The target is a MORN repeat protein from a Rhodospirillaceae bacterium.

Target sequence: MRNKIFAAFIMLVALSNTVYSESLSGKQVVMRDGITYSKLTNEPYDGAVINFFPNGQLDYKGSFKNGRKEGIWVGYYLDGQLRFKGRYKNGKRHGRWETKTKFGQKKRWQSGLFKNDIRVSD

Starting nanobody sequence: QLQLVESGGGLVQAGGSMRLSCAASGSISGYIMGWHRQAPGKQRELVAAIIDDFTTYDDSVKGRFTISRDNTKNTVYLQMNSLKVEDTAVYYCARTTVGYPIQLYWGQGTQVTVSS

In silico complex, binder last:
Amino acid sequence: MRNKIFAAFIMLVALSNTVYSESLSGKQVVMRDGITYSKLTNEPYDGAVINFFPNGQLDYKGSFKNGRKEGIWVGYYLDGQLRFKGRYKNGKRHGRWETKTKFGQKKRWQSGLFKNDIRVSD
Amino acid sequence: QLQLVESGGGLVQAGGSMRLSCAASGSISGYIMGWHRQAPGKQRELVAAIIDDFTTYDDSVKGRFTISRDNTKNTVYLQMNSLKVEDTAVYYCARTTVGYPIQLYWGQGTQVTVSS
Repeated sequence: MRNKIFAAFIMLVALSNTVYSESLSGKQVVMRDGITYSKLTNEPYDGAVINFFPNGQLDYKGSFKNGRKEGIWVGYYLDGQLRFKGRYKNGKRHGRWETKTKFGQKKRWQSGLFKNDIRVSD
Repeated sequence: QLQLVESGGGLVQAGGSMRLSCAASGSISGYIMGWHRQAPGKQRELVAAIIDDFTTYDDSVKGRFTISRDNTKNTVYLQMNSLKVEDTAVYYCARTTVGYPIQLYWGQGTQVTVSS
């Protein structure tokens, strides 16, 4: 009983001490022949990337799986306006994409529904 | 107006440790919290940042510095270990929004001086 309570307390304290997931920045990865590598391990990167502008604003964030873009990617202009948002699957755009100019206008050919990097509709 | 107050700076010998704190007068939950530093004659540079449970570090401090936050105290921390003379700078806490509109706040800064 006490060991279970102590273990539960340790788990609660660990949650209170927030376990952070360290992400790489854009400077800490490199793309070679379509595959993104961690500069730290020199292996195809599997994890999150987060890049900030010098003023601390979010530049972009996303994820890699086996060195290829995967999941939701989002990026902003320096003034915080949306630059792009969409999903990658195995390094290719897949699903709804929203891409805008720095004035907030839709970039028609980089927006819409994509399948395997091919824009299939508005 | 949001206020950010850094504390914990001072003089430390190379190889030593120091912990900076940044107390916010409002919520930090959901914001990007960052530590920046500015050495004399240099541009202010991002040292570490945290959003939700994700952290990132500049290469020059990776493995030596740790950013953390306590949302219940509206406070962000920077644990600095294995300090080098090159870490000497004014350290600034920042809070900013994710995306538009930008609401960027800076603290007044705290001096960290690392002596050999």

All structures and binding effects described here are computed, and confirming them would take experiments.

## Variant 1: I32T/T97S

Consider I32T/T97S, which leaves predicted binding about the same. In the binder's CDR1, I32 rests against target F52 and L58, whereas the smaller, more polar threonine reaches only F52. CDR3 position 97 grazes target Q57 either way. Binder D52 gains a salt bridge to target K61, perhaps offsetting losses that include a hydrogen bond to target Q57. The starting design remains the running best.

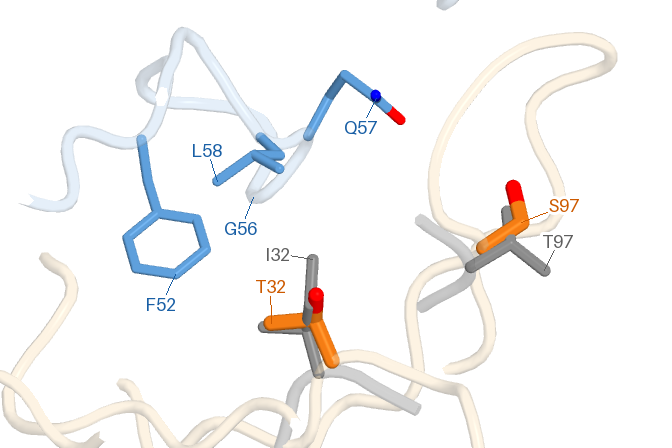
I32T/T97S near target F52, Q57 and L58, with old side chains gray, new ones orange and target residues blue. In every panel, a dashed line is a polar contact in that particular model; the text follows the consensus of the predictions, so the two can differ.

## Variant 2: I32M/F54Y

With I32M/F54Y present, the binder's hold is predicted to loosen greatly. Beforehand, binder I32 meets target F52 and L58, and F54 in CDR2 covers target A48 and I50. Tyrosine's hydroxyl may suit that nonpolar patch poorly, but the complex cannot be modelled reliably, so neither mutation can be singled out. Both are dropped.

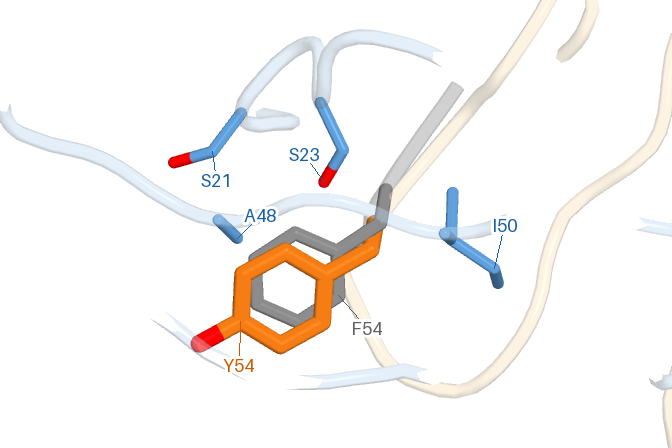
F54Y beside target S21, S23, A48 and I50.

## Variant 3: D53Y/G99H

The D53Y/G99H variant is expected to bind less tightly than the running best. CDR2 position 53 keeps its hydrogen bond to target S21, which uses only backbone atoms. In CDR3, G99 only skims target Y76 and G80. Histidine presses against that tyrosine while binder V98 loses contact with it, suggesting competition for space. Neither mutation is kept.

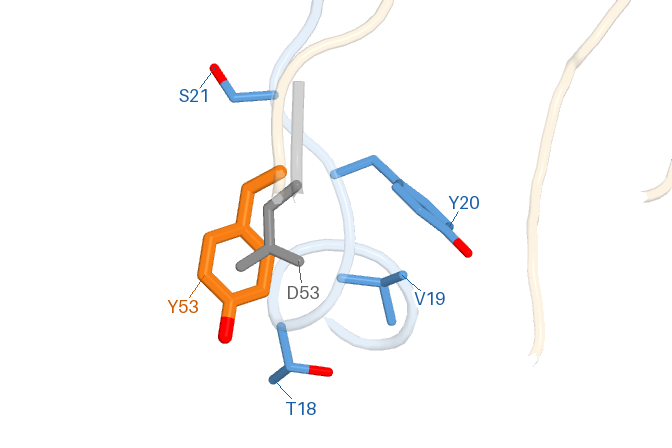
D53Y beside target T18, V19, Y20 and S21.

## Variant 4: T55S/T56A

The interface after T55S/T56A is predicted to be far more stable. In CDR2, S55 retains a backbone hydrogen bond to target S23, and A56 still touches target F52. The loop gives up contacts with target Y20 and S21, and framework residue L46 moves from target F52 to G56.

Removing two branched side chains may let CDR2 settle more comfortably, although their contributions cannot be separated. This variant becomes the running best.

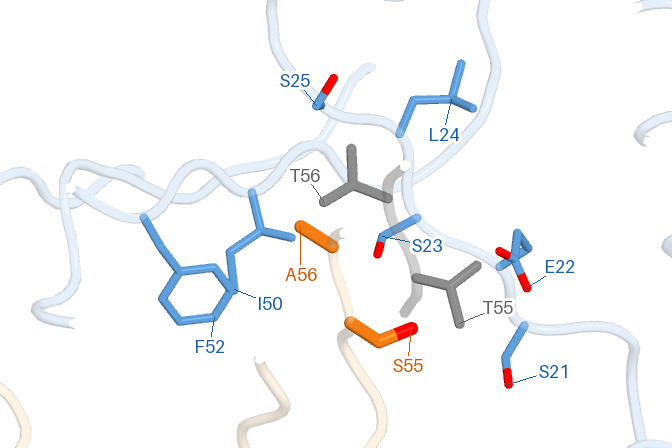
T55S/T56A with target S21, S23, I50 and F52.

## Variant 5: I102L

Now take I102L, which weakens predicted binding. Both isomers lie against target Q57 and D79 from this CDR3 position. Elsewhere, binder T96 loses its hydrogen bond to target Q57, and binder D59 its salt bridge to target K27. Moving a side chain's branch point may thus disturb the fit even at constant size. I102 stays.

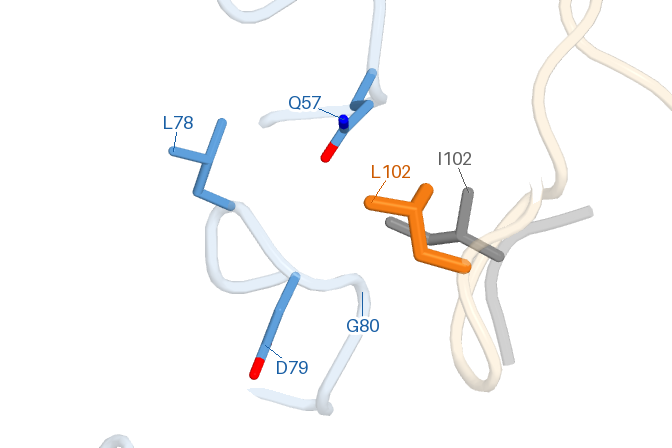
I102L among target Q57, L78, D79 and G80.

## Variant 6: I50M/Y100N

With I50M/Y100N in place, the binder's modelled grip holds about steady. Its CDR2 position 50 only brushes target F52 with either side chain. In CDR3, N100 loses the tyrosine's contact with target Q81 but keeps the backbone hydrogen bond to target G80, despite a shift in the binder's placement. The ring appears dispensable, and the running best is unchanged.

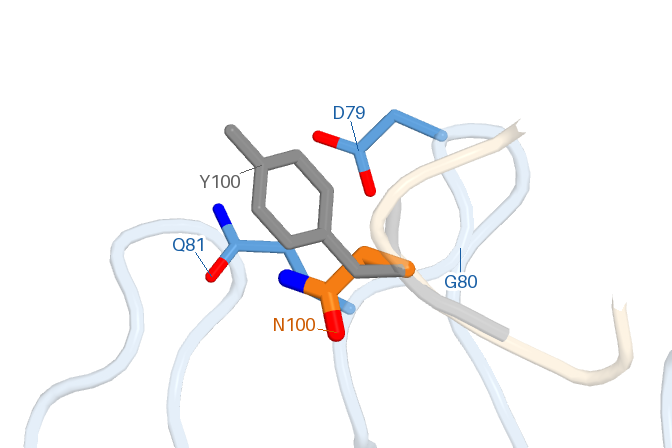
Y100N beside target D79, G80 and Q81.

## Variant 7: A49L/S55R

Taken together, A49L/S55R gives a variant predicted to bind far less tightly than the running best. In CDR2, L49 adds target G56 to alanine's contact with F52, while R55 trades the backbone hydrogen bond to target S23 for contact with target I10. The binder shifts, losing contacts made by its L46, D59 and T96. The added bulk probably fits poorly, and both mutations are discarded.

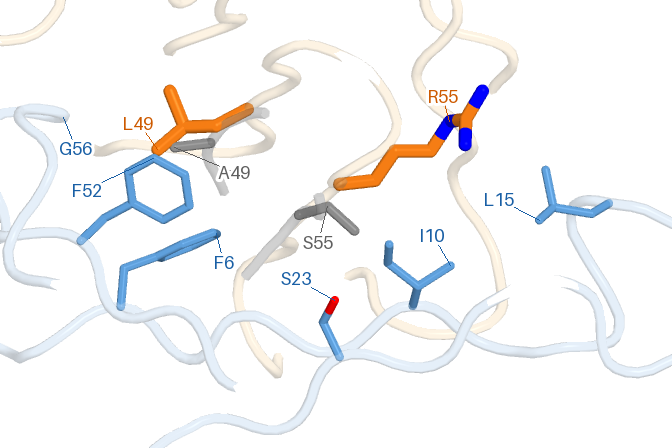
A49L/S55R with target I10, S23, F52 and G56.

## Variant 8: A56Y/G99N

After A56Y/G99N, the computed interface is less stable. Binder Y56 keeps alanine's contact with target F52 and also reaches S25, while binder N99 leans on target Y76, which glycine hardly met. Extra contacts need not help, since accommodating larger residues can cost more than their packing returns. The pair is not retained.

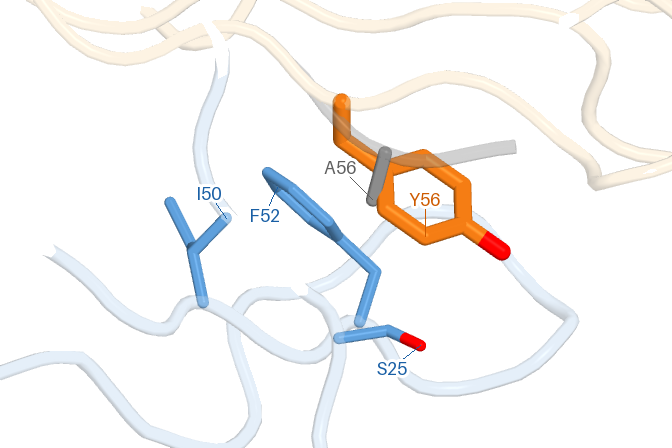
A56Y near target S25, I50 and F52.

## Variant 9: D53K/Y100T

Turning to D53K/Y100T, predicted binding is essentially unchanged. Binder D53 has no consistent partner and lysine scarcely reaches target Y20, which may explain why reversing the charge is tolerated. Binder T100 preserves tyrosine's contacts with target G80 and Q81, including the backbone hydrogen bond. The running best stands.

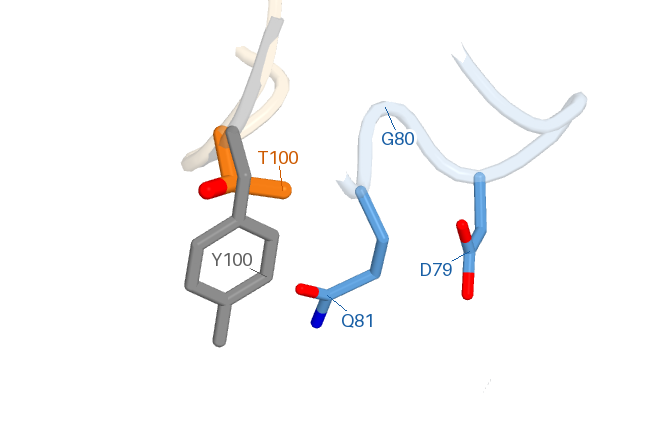
Y100T beside target D79, G80 and Q81.

## Variant 10: A56W/I102H

When A56W/I102H is present, the binder's hold is expected to loosen. Binder W56 spreads beyond target F52 onto S25 and I50, while binder H102 loses isoleucine's contacts with target Q57 and D79. The binder repositions, and its S55 and T96 lose their hydrogen bonds to the target. Either mutation could be responsible, and neither is carried forward.

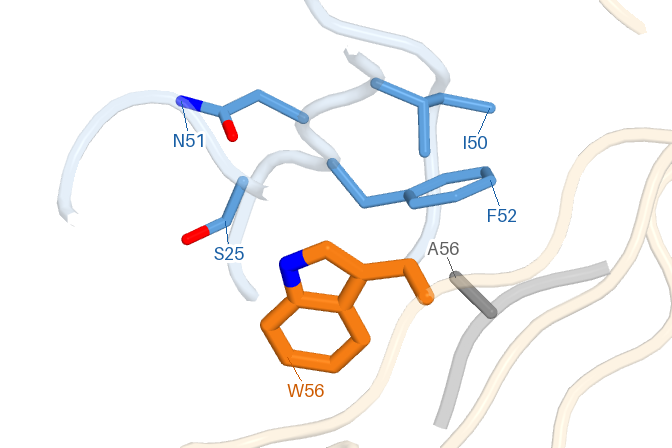
A56W with target S25, I50, N51 and F52.

## Variant 11: I51L

Taken alone, I51L is predicted to give tighter binding than the running best. Isoleucine at this CDR2 position contacts target F52, whereas leucine contacts both I50 and F52 of the target. Leucine branches farther from the backbone, which probably lets it cover this hydrophobic patch more fully without adding volume. I51L joins T55S/T56A in the running best.

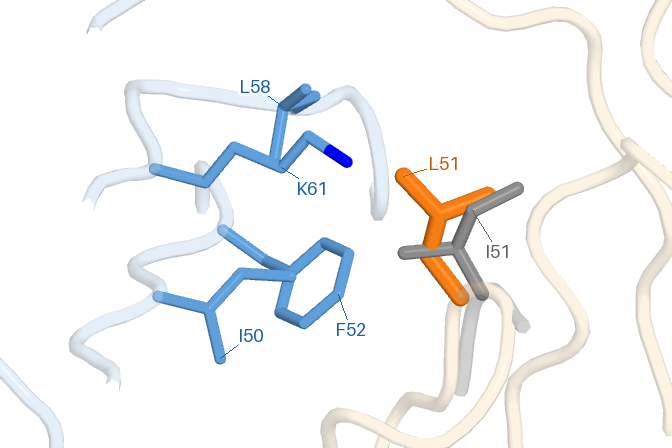
I51L among target I50, F52, L58 and K61.

## Variant 12: G99S/I102H

The modelled interface after G99S/I102H is far less stable. Binder S99 comes to rest on target Y76. Binder H102 keeps isoleucine's partners and adds hydrogen bonds to target Q57 and the backbone of D79 and G80. However, the binder shifts and its F54 leaves target S23. The new bonds may not repay the cost of stripping water from polar groups, though the contacts do not explain so large a loss. Both mutations are dropped.

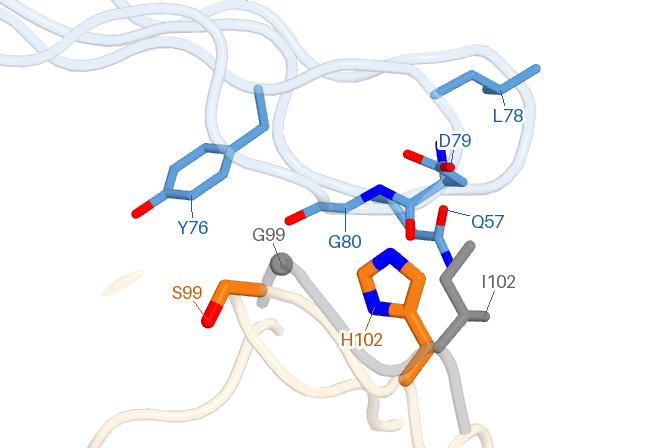
G99S/I102H with target Q57, Y76, D79 and G80.

## Variant 13: L51N/Y100H

Consider L51N/Y100H, which severely impairs predicted binding. No dependable model of the complex emerges, so the new contacts are unknown. Binder position 100, beside target G80 and Q81, has already tolerated asparagine and threonine. Suspicion therefore falls on L51N, which puts a polar amide where leucine covered target I50 and F52, although the pairing prevents proof. The running best is retained.

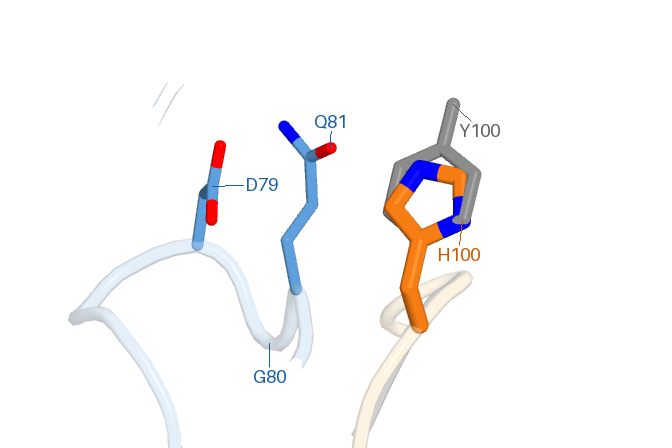
Y100H beside target D79, G80 and Q81.

## Variant 14: G99V

Provided G99V is present, the binder's hold is predicted to loosen. Where glycine made only glancing contact, valine sits against target Y76, and neighbouring binder V98 loses its contact with that ring. This single mutation suggests that CDR3 needs glycine's small size or backbone freedom here, and G99 stays.

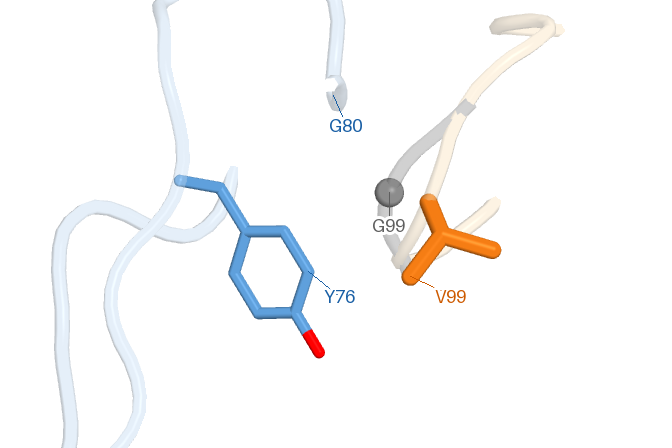
G99V near target Y76 and G80.

## Variant 15: F54L/Y100K

The F54L/Y100K variant is expected to bind more tightly than the running best. Binder L54 touches target S23, A48 and I50, as phenylalanine did. Binder K100 keeps the backbone hydrogen bond to target G80 and the contact with Q81, and adds a salt bridge to target D79. Pairing opposite charges is a plausible source of the gain, but leucine may also contribute. Both mutations enter the running best.

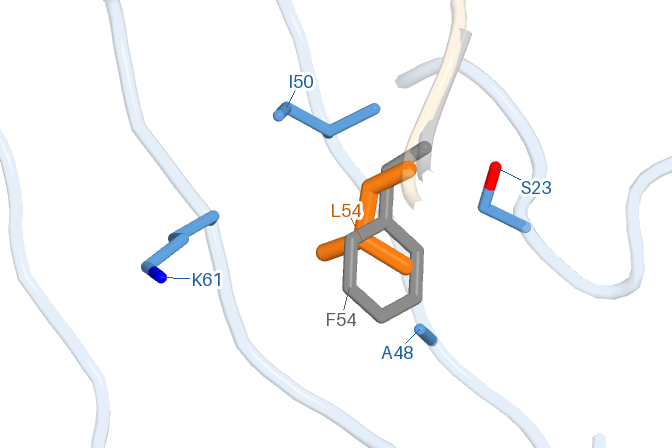
F54L with target S23, A48, I50 and K61.

## Variant 16: G99L

After G99L, the predicted interface is less stable. Leucine lies against target Y76, which glycine only brushed, and binder K100 no longer nestles against target D79. As with valine, a side chain at binder position 99 seems to gain contact at a neighbour's expense. The mutation is not kept.

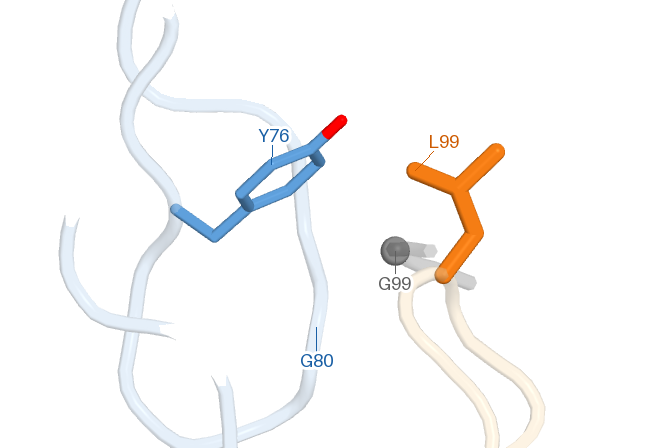
G99L near target Y76 and G80.

## What the target wants from a binder

The best design overall carries I51L/F54L/T55S/T56A/Y100K. Its interface is modelled with confidence, and it is predicted to bind far better than the start.

Final sequence: QLQLVESGGGLVQAGGSMRLSCAASGSISGYIMGWHRQAPGKQRELVAAILDDLSAYDDSVKGRFTISRDNTKNTVYLQMNSLKVEDTAVYYCARTTVGKPIQLYWGQGTQVTVSS

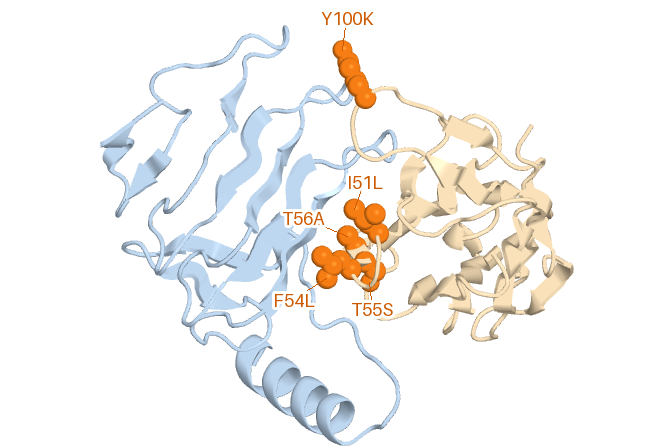
The final complex, with the target pale blue, the binder pale orange and side chains that differ from the start as orange spheres.

The predictions favor compact nonpolar side chains over the target's strand residues A48, I50 and F52 and nearby L58. Binder I32, A49, L51, L54 and A56 cover this surface, with leucine preferred to isoleucine at 51. Alongside them, the binder's small S55 makes a backbone hydrogen bond to target S23, and its D52 pairs with target K61.

In CDR3, the favored arrangement has V98 against target Y76, glycine at 99, I102 against target Q57 and D79, and T96 hydrogen-bonded to target Q57. Binder position 100 bonds to target G80 through its backbone and accepts several side chains, with lysine also complementing target D79.

The predictions argue against replacing binder G99 or I102. Paired mutations suggest, less firmly, also avoiding bulk at binder positions 49, 55 and 56 and polarity at 51.